# Shaping a nanobody around a tryptophan on NT5C

A tryptophan sits on a helix of NT5C, a type C deoxy (pyrimidine) 5' nucleotidase from an unclassified Paenibacillus, and offers its broad indole ring to a binder. The binder here was a nanobody, numbered sequentially rather than by an antibody scheme. All structures, and every gain, loss or tie described, were computed rather than measured.

The target sequence, possibly a single domain: MHIALVDIDNTICQTNEKIYTKVNRIDVDPLSLPQEFFMNNPDVYLDAEPALGAAEKLKEFIEQGNHLFYVTEREAWTKTITEFWFKEHNFPRLPVIYTDDKRRAALRLKATLCIEDDPCELQTLMDLIPALVPAKNYNKSFERRFKDWSSLNLTRVD

The starting nanobody: QVQLVESGGGLVQAGDSLRLSCAASGRTFSRDFMGWFRQALGKEREFVAVILWDTGDTYYTDSVKGRFTISRDNAKNTVYLQMNSLKPEDTAVYYCARFVTETDEETGKETAYLYWGQGTQVTVSS

Folding the sequences together gives this model.
């Protein structure tokens, strides 16, 4: 049984793809965009496409007896957009932790693993709990990367 | 359809106050959120303040905390932005924004929208 923290942006949805469309530039590095960009452009959250197979796999994890929490650096006022997006794309209804300190959230919740794409977040969490990493061009150096949600299996995480 | 009409902008001196209003016309408030963004000449649009309709919770960008207050009047379907201790840096076009969900009467499918007003100019001279 795991207590898992599940990231939202670029983990269960394709936030970077929507950013590229909105700024109409392929050379923009979304990892370098300041938090204010997202506060100023909340439609990015509304319009992001779901990651293929993520909603179904998260439901499977819950059925297997795991406890899941969404964890996000999104500002709490965007919660109405985030909650609508979950409903629209049939994601499981789970607690959402809005925080700029995912490590403290992991400690408070006694998390046993995380699912996270962002190298900066991974660096704060890796000495505390194992991570499953959605494969992206910017996280190639990390272990336990996965390309496909449908093949992901929590029983191999020790 | 939701139409948002801002009012209350103008030219004022540093230290003055203004009150902006945003009236939603046509339909009853959807209970998602309403708020204010602003765009200064030559800059990107930036978040100013928002109020969540279901809880009444308010959020502000750091540069306006303690000076600006967002509030609502449910009977008038209107939100307000009280702007105190205005600074030249507050000079911008202020846009009302509203996030709503609407149900398609033919299909029953729920759709979400982010609506924007036309904007009202606030100019603060030193």
């Amino acid at each position: 049984m795991h207590i898992a923290l599940v990231d939202i942006d670029n983990t269960i949805c394709q936030t970077n793809e929507k950013i590229y469309t909105k700024v109409n530039r392929i050379d923009v590095d979304p990892l370098s965009l300041p938090q204010e960009f997202f506060m100023n452009n909340p439609d990015v959250y509304l319009d992001a496409e779901p990651a293929l197979g993520a909603a179904e796999k998260l439901k499977e994890f819950i059925e297997q007896g795991n406890h899941l929490f969404y964890v996000t650096e999104r500002e709490a006022w965007t919660k109405t957009i985030t909650e609508f997006w979950f409903k629209e794309h049939n994601f499981p209804r789970l607690p959402v932790i809005y925080t700029d300190d995912k490590r403290r959230a992991a400690l408070r919740l006694k998390a046993t693993l995380c699912i996270e794409d962002d190298p900066c977040e991974l660096q704060t969490l890796m000495d505390l709990i194992p991570a499953l990493v959605p494969a992206k061009n910017y996280n190639k150096s990390f272990e336990r990367r996965f390309k496909d949600w449908s093949s992901l299996n929590l029983t191999r995480v020790d | 359809q939701v139409q948002l009409v801002e009012s209350g902008g103008g030219l004022v001196q540093a230290g003055d106050s203004l009150r902006l209003s945003c009236a939603a016309s046509g339909r009853t408030f959807s209970r998602d959120f309403m708020g204010w963004f602003r765009q200064a000449l030559g800059k990107e649009r930036e978040f100013v303040a928002v109020i969540l309709w279901d809880t009444g919770d308010t959020y502000y960008t750091d540069s306006v905390k303690g000076r600006f207050t967002i509030s609502r009047d449910n009977a008038k379907n209107t939100v307000y932005l009280q702007m105190n201790s205005l600074k030249p840096e507050d000079t911008a076009v202020y846009y009302c924004a509203r996030f709503v969900t609407e149900t398609d009467e033919e299909t029953g499918k729920e759709t979400a929208y982010l609506y924007w007003g036309q904007g009202t100019q606030v100019t603060v001279s030193s």

At the start, the target's Trp77 was surrounded by the nanobody's Phe33 (CDR1), Phe47 (framework), and Val50, Leu52 and Tyr59 (CDR2). CDR3 lay against the target's Pro42, Leu46, Thr80, Ile81 and Phe84. Each trial mutated the working design, meaning the best nanobody so far, and was compared with it.

## 1. E105D

With E105D in CDR3, the nanobody was about as likely to bind, by the model. Neither glutamate nor aspartate held a steady contact with the target, so shortening the side chain while keeping its charge probably mattered little. The starting design stayed.

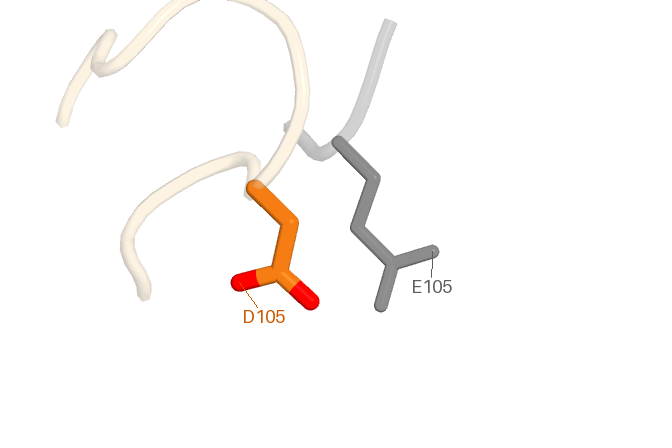
E105D, with no target residue near enough to draw; close-ups show old side chains in gray, new ones in orange and target residues in blue. Here and below, any dashes link polar atoms that lie close in one sampled model; the text follows the consensus of the predictions, so the two can differ.

## 2. L52Y, Y59M and E110Q

Combining L52Y and Y59M in CDR2 with E110Q in CDR3 made predicted binding far less likely. Leu52 had packed against the target's Trp77 and Lys79, and Tyr59 against Ala76 and Trp77. Glu110 had rested on Phe84 and formed a salt bridge with Lys87, which neutral glutamine cannot do. The variant had no reliable pose, and no single mutation could be blamed.

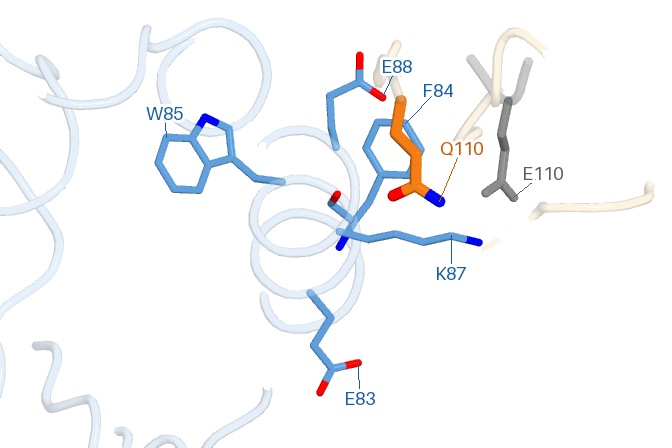
E110Q, laid onto the earlier pose near the target's Phe84, Lys87 and Glu88.

## 3. L52F and T101I

The model judged L52F with T101I less likely to bind. Both mutations added hydrophobic bulk, one beside the target's Trp77 and Lys79, the other in CDR3 against Phe84. That seemed reasonable chemistry for these surfaces, but the variant could not be placed with confidence, so the loss went unexplained.

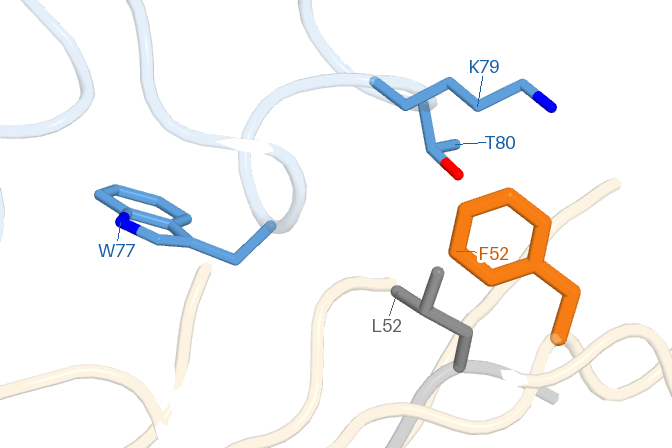
L52F beside the target's Trp77, Lys79 and Thr80.

## 4. F33V, L52G and E110R

F33V, L52G and E110R together left the nanobody much less likely to bind, by the model. Phe33 had covered the target's Trp77 and Ile81, so shrinking it along with Leu52 plausibly stripped packing from the tryptophan. Arginine also reversed the charge facing Lys87. With the pose uncertain, these explanations remained inferences.

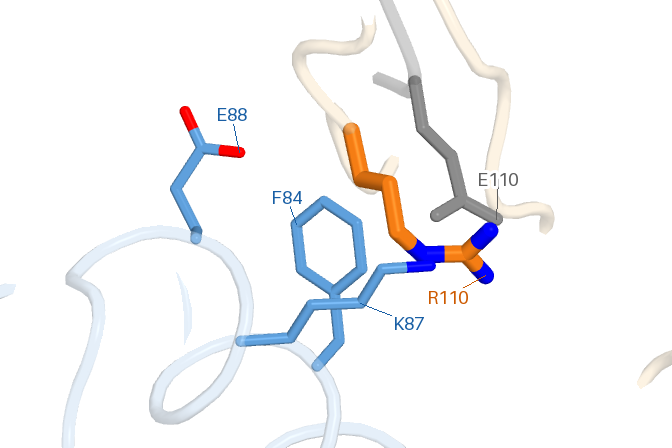
E110R, overlaid on the earlier pose with the target's Phe84, Lys87 and Glu88.

## 5. Y59S, T111R and L114Y

Binding became far less likely in the model when Y59S was combined with T111R and L114Y in CDR3. Serine removed the ring that had lain on the target's Ala76 and Trp77. Larger side chains replaced Thr111, which had only grazed Phe84, and Leu114, which had packed on Pro42. Lost packing or crowding could have been responsible, but no dependable pose emerged to tell them apart.

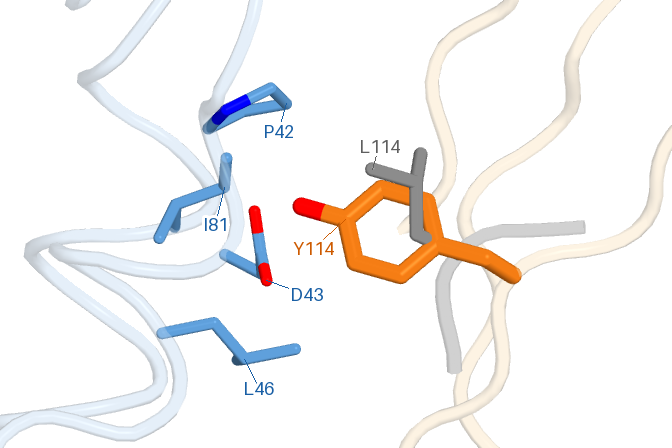
L114Y near the target's Pro42, Asp43, Leu46 and Ile81.

## 6. F29D

F29D in CDR1 made the nanobody more likely to bind, by the model, and was carried into the working design. Position 29 had no steady target contact before or after. However, a backbone hydrogen bond appeared between the nanobody's nearby Arg31 and the target's Thr80. Trading an aromatic ring for a small acid may have acted indirectly, by changing how the loop sat.

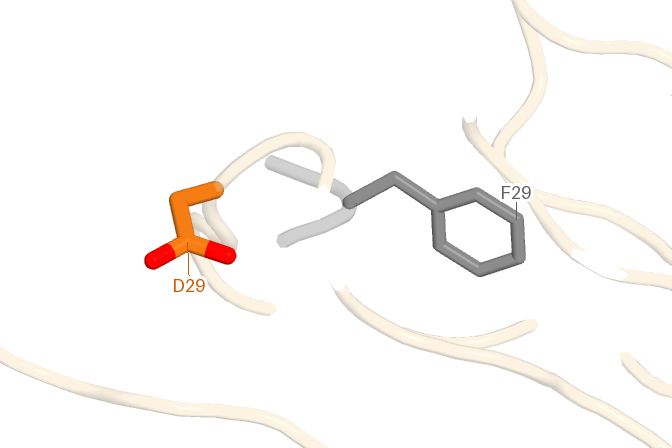
F29D, with the old binder laid onto the new pose and no target residue close enough to draw.

## 7. L52F and T101V

L52F paired with T101V was less likely to bind, according to the model. Valine kept threonine's branched shape but removed its hydroxyl next to the target's Phe84, while phenylalanine enlarged the side chain facing Trp77 and Lys79. The result echoed trial 3, again with no trustworthy pose to explain it.

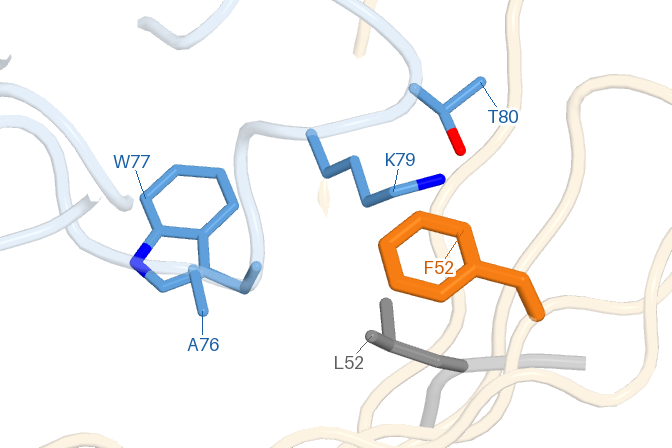
L52F with the target's Ala76, Trp77, Lys79 and Thr80.

## 8. E110Y

On its own, E110Y made predicted binding much less likely. In the working design, Glu110's steady contact was its salt bridge to the target's Lys87. Tyrosine could not supply that charge, and the model found no convincing placement. In this setting, the bridge seemed to help hold CDR3 in position.

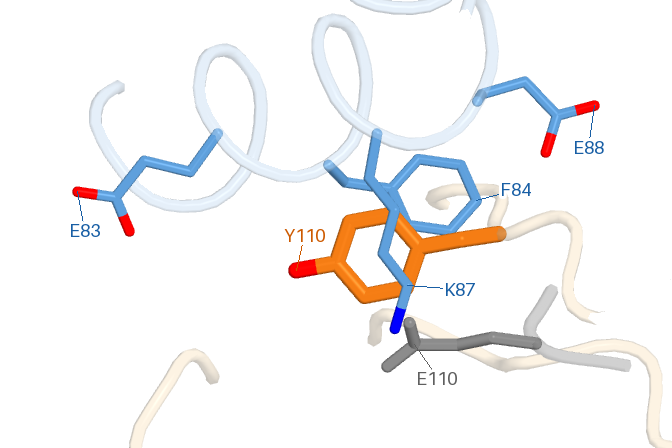
E110Y, superimposed on the earlier pose beside the target's Phe84, Lys87 and Glu88.

## 9. D54R and T111I

The model rated D54R in CDR2, together with T111I, far less likely to bind. Asp54 had no steady target contact, and Thr111 only brushed the target's Phe84, so the old contacts explained little. A positive charge near the target's Lys79 may have been unwelcome, but the pose was too uncertain to say.

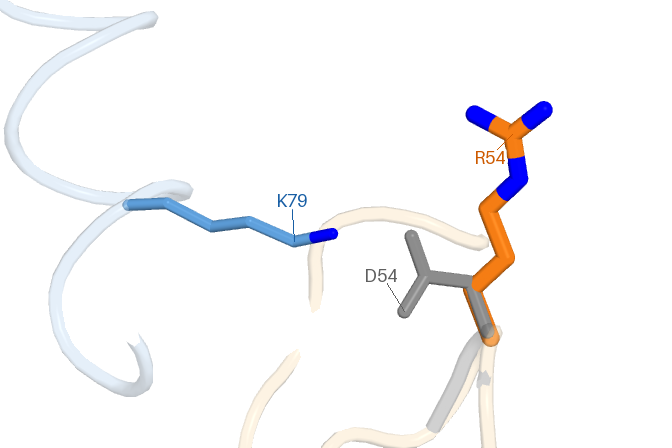
D54R, laid onto the earlier pose near the target's Lys79.

## 10. L52V

L52V alone left the nanobody far less likely to bind, by the model, and without a reliable pose. Valine is hydrophobic like leucine, but shorter and branched closer to the backbone. It probably could not reach the target's Trp77 and Lys79 as leucine had, suggesting that this position needed length as well as a nonpolar surface.

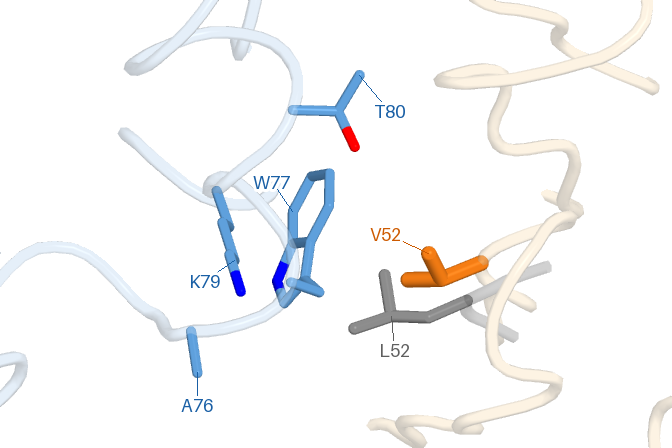
L52V facing the target's Ala76, Trp77, Lys79 and Thr80.

## 11. D54H, Y59L and L114V

With D54H, Y59L and L114V, modelled binding was again much less likely. Asp54 had made no lasting contact, and Leu114 by now only skimmed the target's Pro42 and Asp43. Tyr59's ring on Ala76 and Trp77 was the most obvious loss, though it was not tested alone and the variant's placement was unresolved.

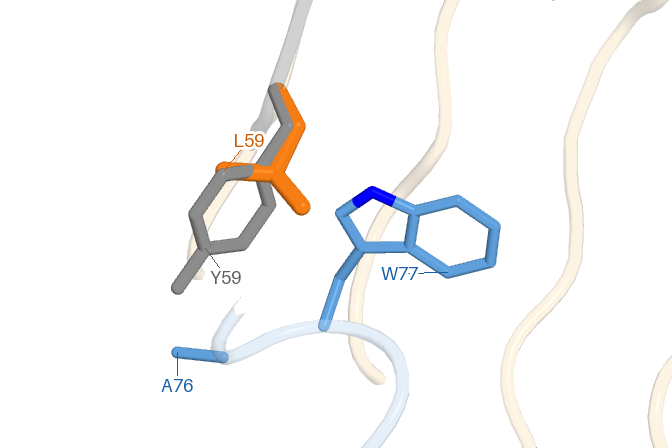
Y59L, overlaid on the earlier pose with the target's Ala76 and Trp77.

## 12. T101I, E110Y and L114M

T101I, E110Y and L114M, all in CDR3, made the nanobody far more likely to bind, by the model, and became part of the working design. The pose shifted. Ile101 reached the target's Ile81 as well as Phe84. Tyr110 gave up the salt bridge and packed on Leu46, Phe84 and Glu88, while the long, flexible Met114 reached Trp77.

Elsewhere, the nanobody's Phe37 moved from the target's Asn40 onto Met39 and Trp77, and Phe33 lost Ile81. Arg31 exchanged its hydrogen bond to Thr80 for packing on Phe84. Because E110Y had hurt alone, the gain apparently depended on the combination, perhaps through a pose in which hydrophobic packing could replace the charge pair.

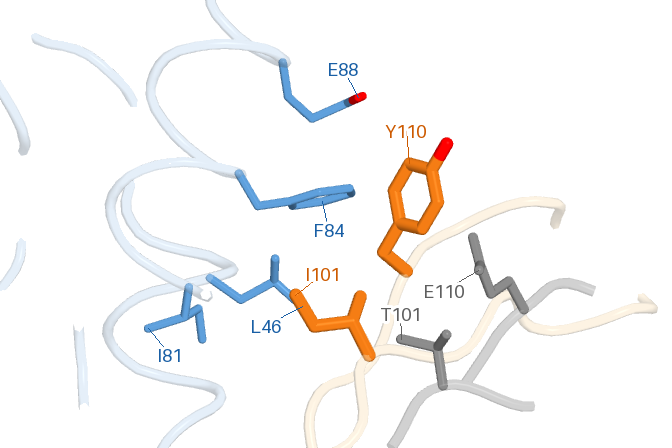
E110Y and T101I among the target's Leu46, Ile81, Phe84 and Glu88, with the old binder laid onto the new pose.

## 13. F99W and Y110V

F99W with Y110V in CDR3 was far less likely to bind in the model. Phe99 had fitted against the target's Pro42, Thr80 and Ile81, where tryptophan may have been too large. Valine, meanwhile, removed the ring lying on Leu46, Phe84 and Glu88. Either could have cost the variant its well-defined pose.

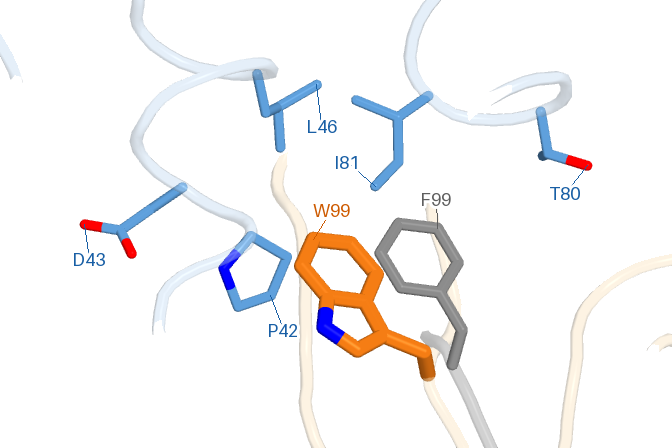
F99W near the target's Pro42, Leu46, Thr80 and Ile81.

## 14. F33Y and Y113Q

By the model, F33Y in CDR1 plus Y113Q in CDR3 made binding less likely. Tyr33 kept the packing on the target's Trp77 and added a hydrogen bond to its backbone. Position 113 made only glancing contact with Pro42 either way. These contacts did not explain the decline, and an extra hydrogen bond was evidently no guarantee of improvement.

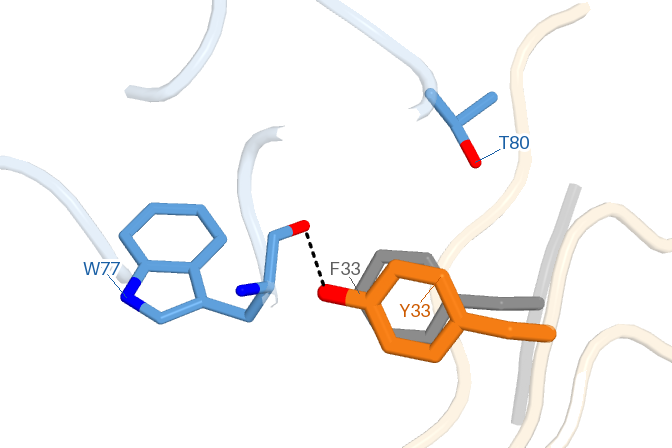
F33Y beside the target's Trp77 and Thr80.

## 15. F99L and I101W

The nanobody was more likely to bind with F99L and I101W, by the model, and both joined the working design. Leu99 kept the target's Pro42 and Ile81 but released Thr80. Trp101 spread across Leu46, Thr80, Ile81 and Phe84, extending isoleucine's coverage. The smaller residue may have made room for the larger, although neither was tried alone.

Around them, the nanobody's Phe47 gained the target's Glu75 and Leu52 gained Thr80, while Tyr110 lost Leu46 and Glu88, and Ala112 lost Pro42.

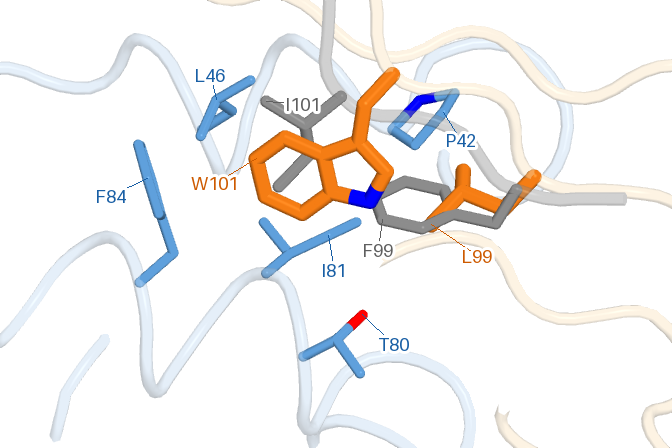
I101W and F99L against the target's Pro42, Leu46, Thr80, Ile81 and Phe84.

## 16. D32K and L52F

D32K in CDR1 together with L52F made predicted binding far less likely. Asp32 had no steady target contact, and Leu52 had been resting on the target's Thr80. The pair reversed a charge and added bulk nearby, but no confident placement showed which had caused the trouble.

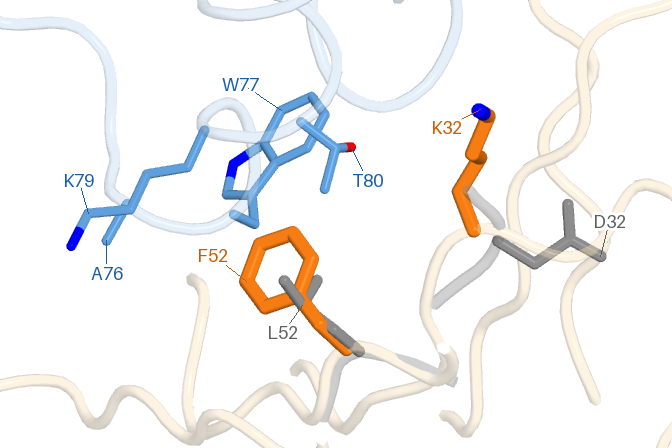
L52F and D32K, laid onto the earlier pose with the target's Trp77, Lys79 and Thr80.

## 17. L52F

L52F by itself left the modelled likelihood of binding essentially unchanged, so Leu52 stayed. The ring retained the target's Thr80 and added Trp77 and Lys79, without a net benefit. Its tolerance here implicated D32K in the previous loss, at least alongside Phe52.

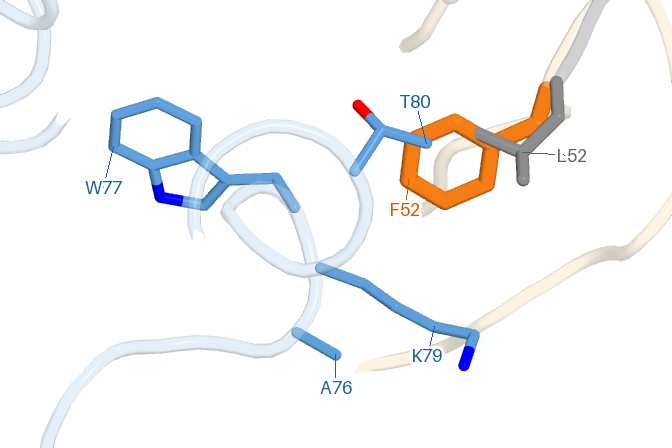
L52F near the target's Ala76, Trp77, Lys79 and Thr80.

## 18. D32K, L52F and W101I

With D32K, L52F and W101I, the nanobody was about as likely to bind as the working design, by the model, and did not replace it. Lys32 packed on the target's Thr80, and Phe52 on Trp77, Lys79 and Thr80, while Ile101 retreated to Ile81 and Phe84. Among other changes, the nanobody's Val50 lost Trp77 and Tyr110 regained Glu88.

Only W101I separated this variant from trial 16. Lys32 and Trp101 may therefore have competed for space around Thr80, with the smaller isoleucine relieving the conflict.

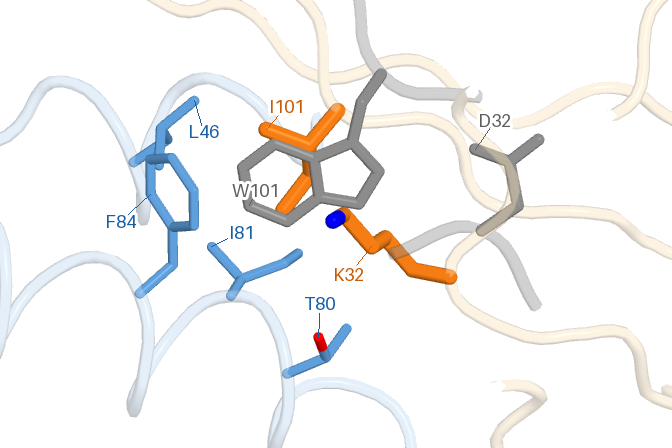
W101I and D32K with the target's Leu46, Thr80, Ile81 and Phe84.

## The resulting nanobody

The best design came from trial 15 and carried F29D, F99L, T101W, E110Y and L114M. By the model, it was far more likely to bind than the start, with a confidently predicted interface.

Its sequence: QVQLVESGGGLVQAGDSLRLSCAASGRTDSRDFMGWFRQALGKEREFVAVILWDTGDTYYTDSVKGRFTISRDNAKNTVYLQMNSLKPEDTAVYYCARLVWETDEETGKYTAYMYWGQGTQVTVSS

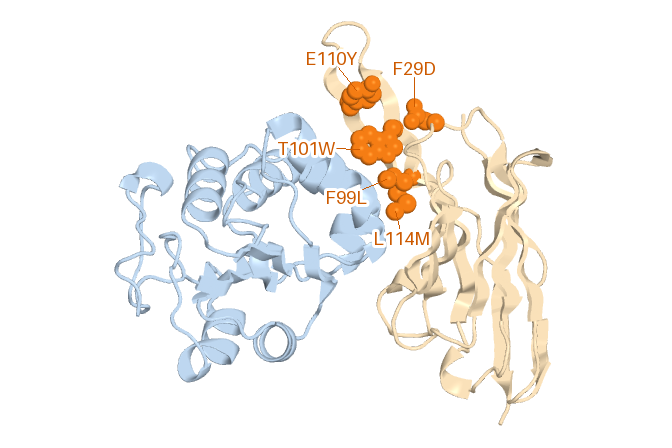
The whole final complex, with the target in pale blue, the binder in pale orange and side chains that differ from the start as orange spheres.

## What this target wants from a binder

The predictions favored a nonpolar enclosure around the target's Trp77, formed by the nanobody's Phe33, Phe37, Phe47, Val50 and Met114. Beside it, position 52 accepted leucine, or phenylalanine in the later pose, whereas valine fared badly. Tyr59 lay on the target's Ala76 and Lys79, and every variant replacing it lost ground, though always with other mutations present.

On the target's Leu46, Thr80, Ile81 and Phe84, the predictions favored a large hydrophobe at nanobody position 101, best as tryptophan paired with Leu99, with Tyr110 also covering Phe84. In the framework, Arg45 and Trp116 packed on the target's Met39, and Trp116 hydrogen-bonded to Asn40. Away from direct contact, aspartate was preferred to phenylalanine at position 29.

The predictions argued against shortening position 52, combining Lys32 with Phe52 and Trp101, or giving up the salt bridge to the target's Lys87 without new packing to replace it. Above all, they favored choosing side chains together, because the same mutation could fare very differently with different neighbors.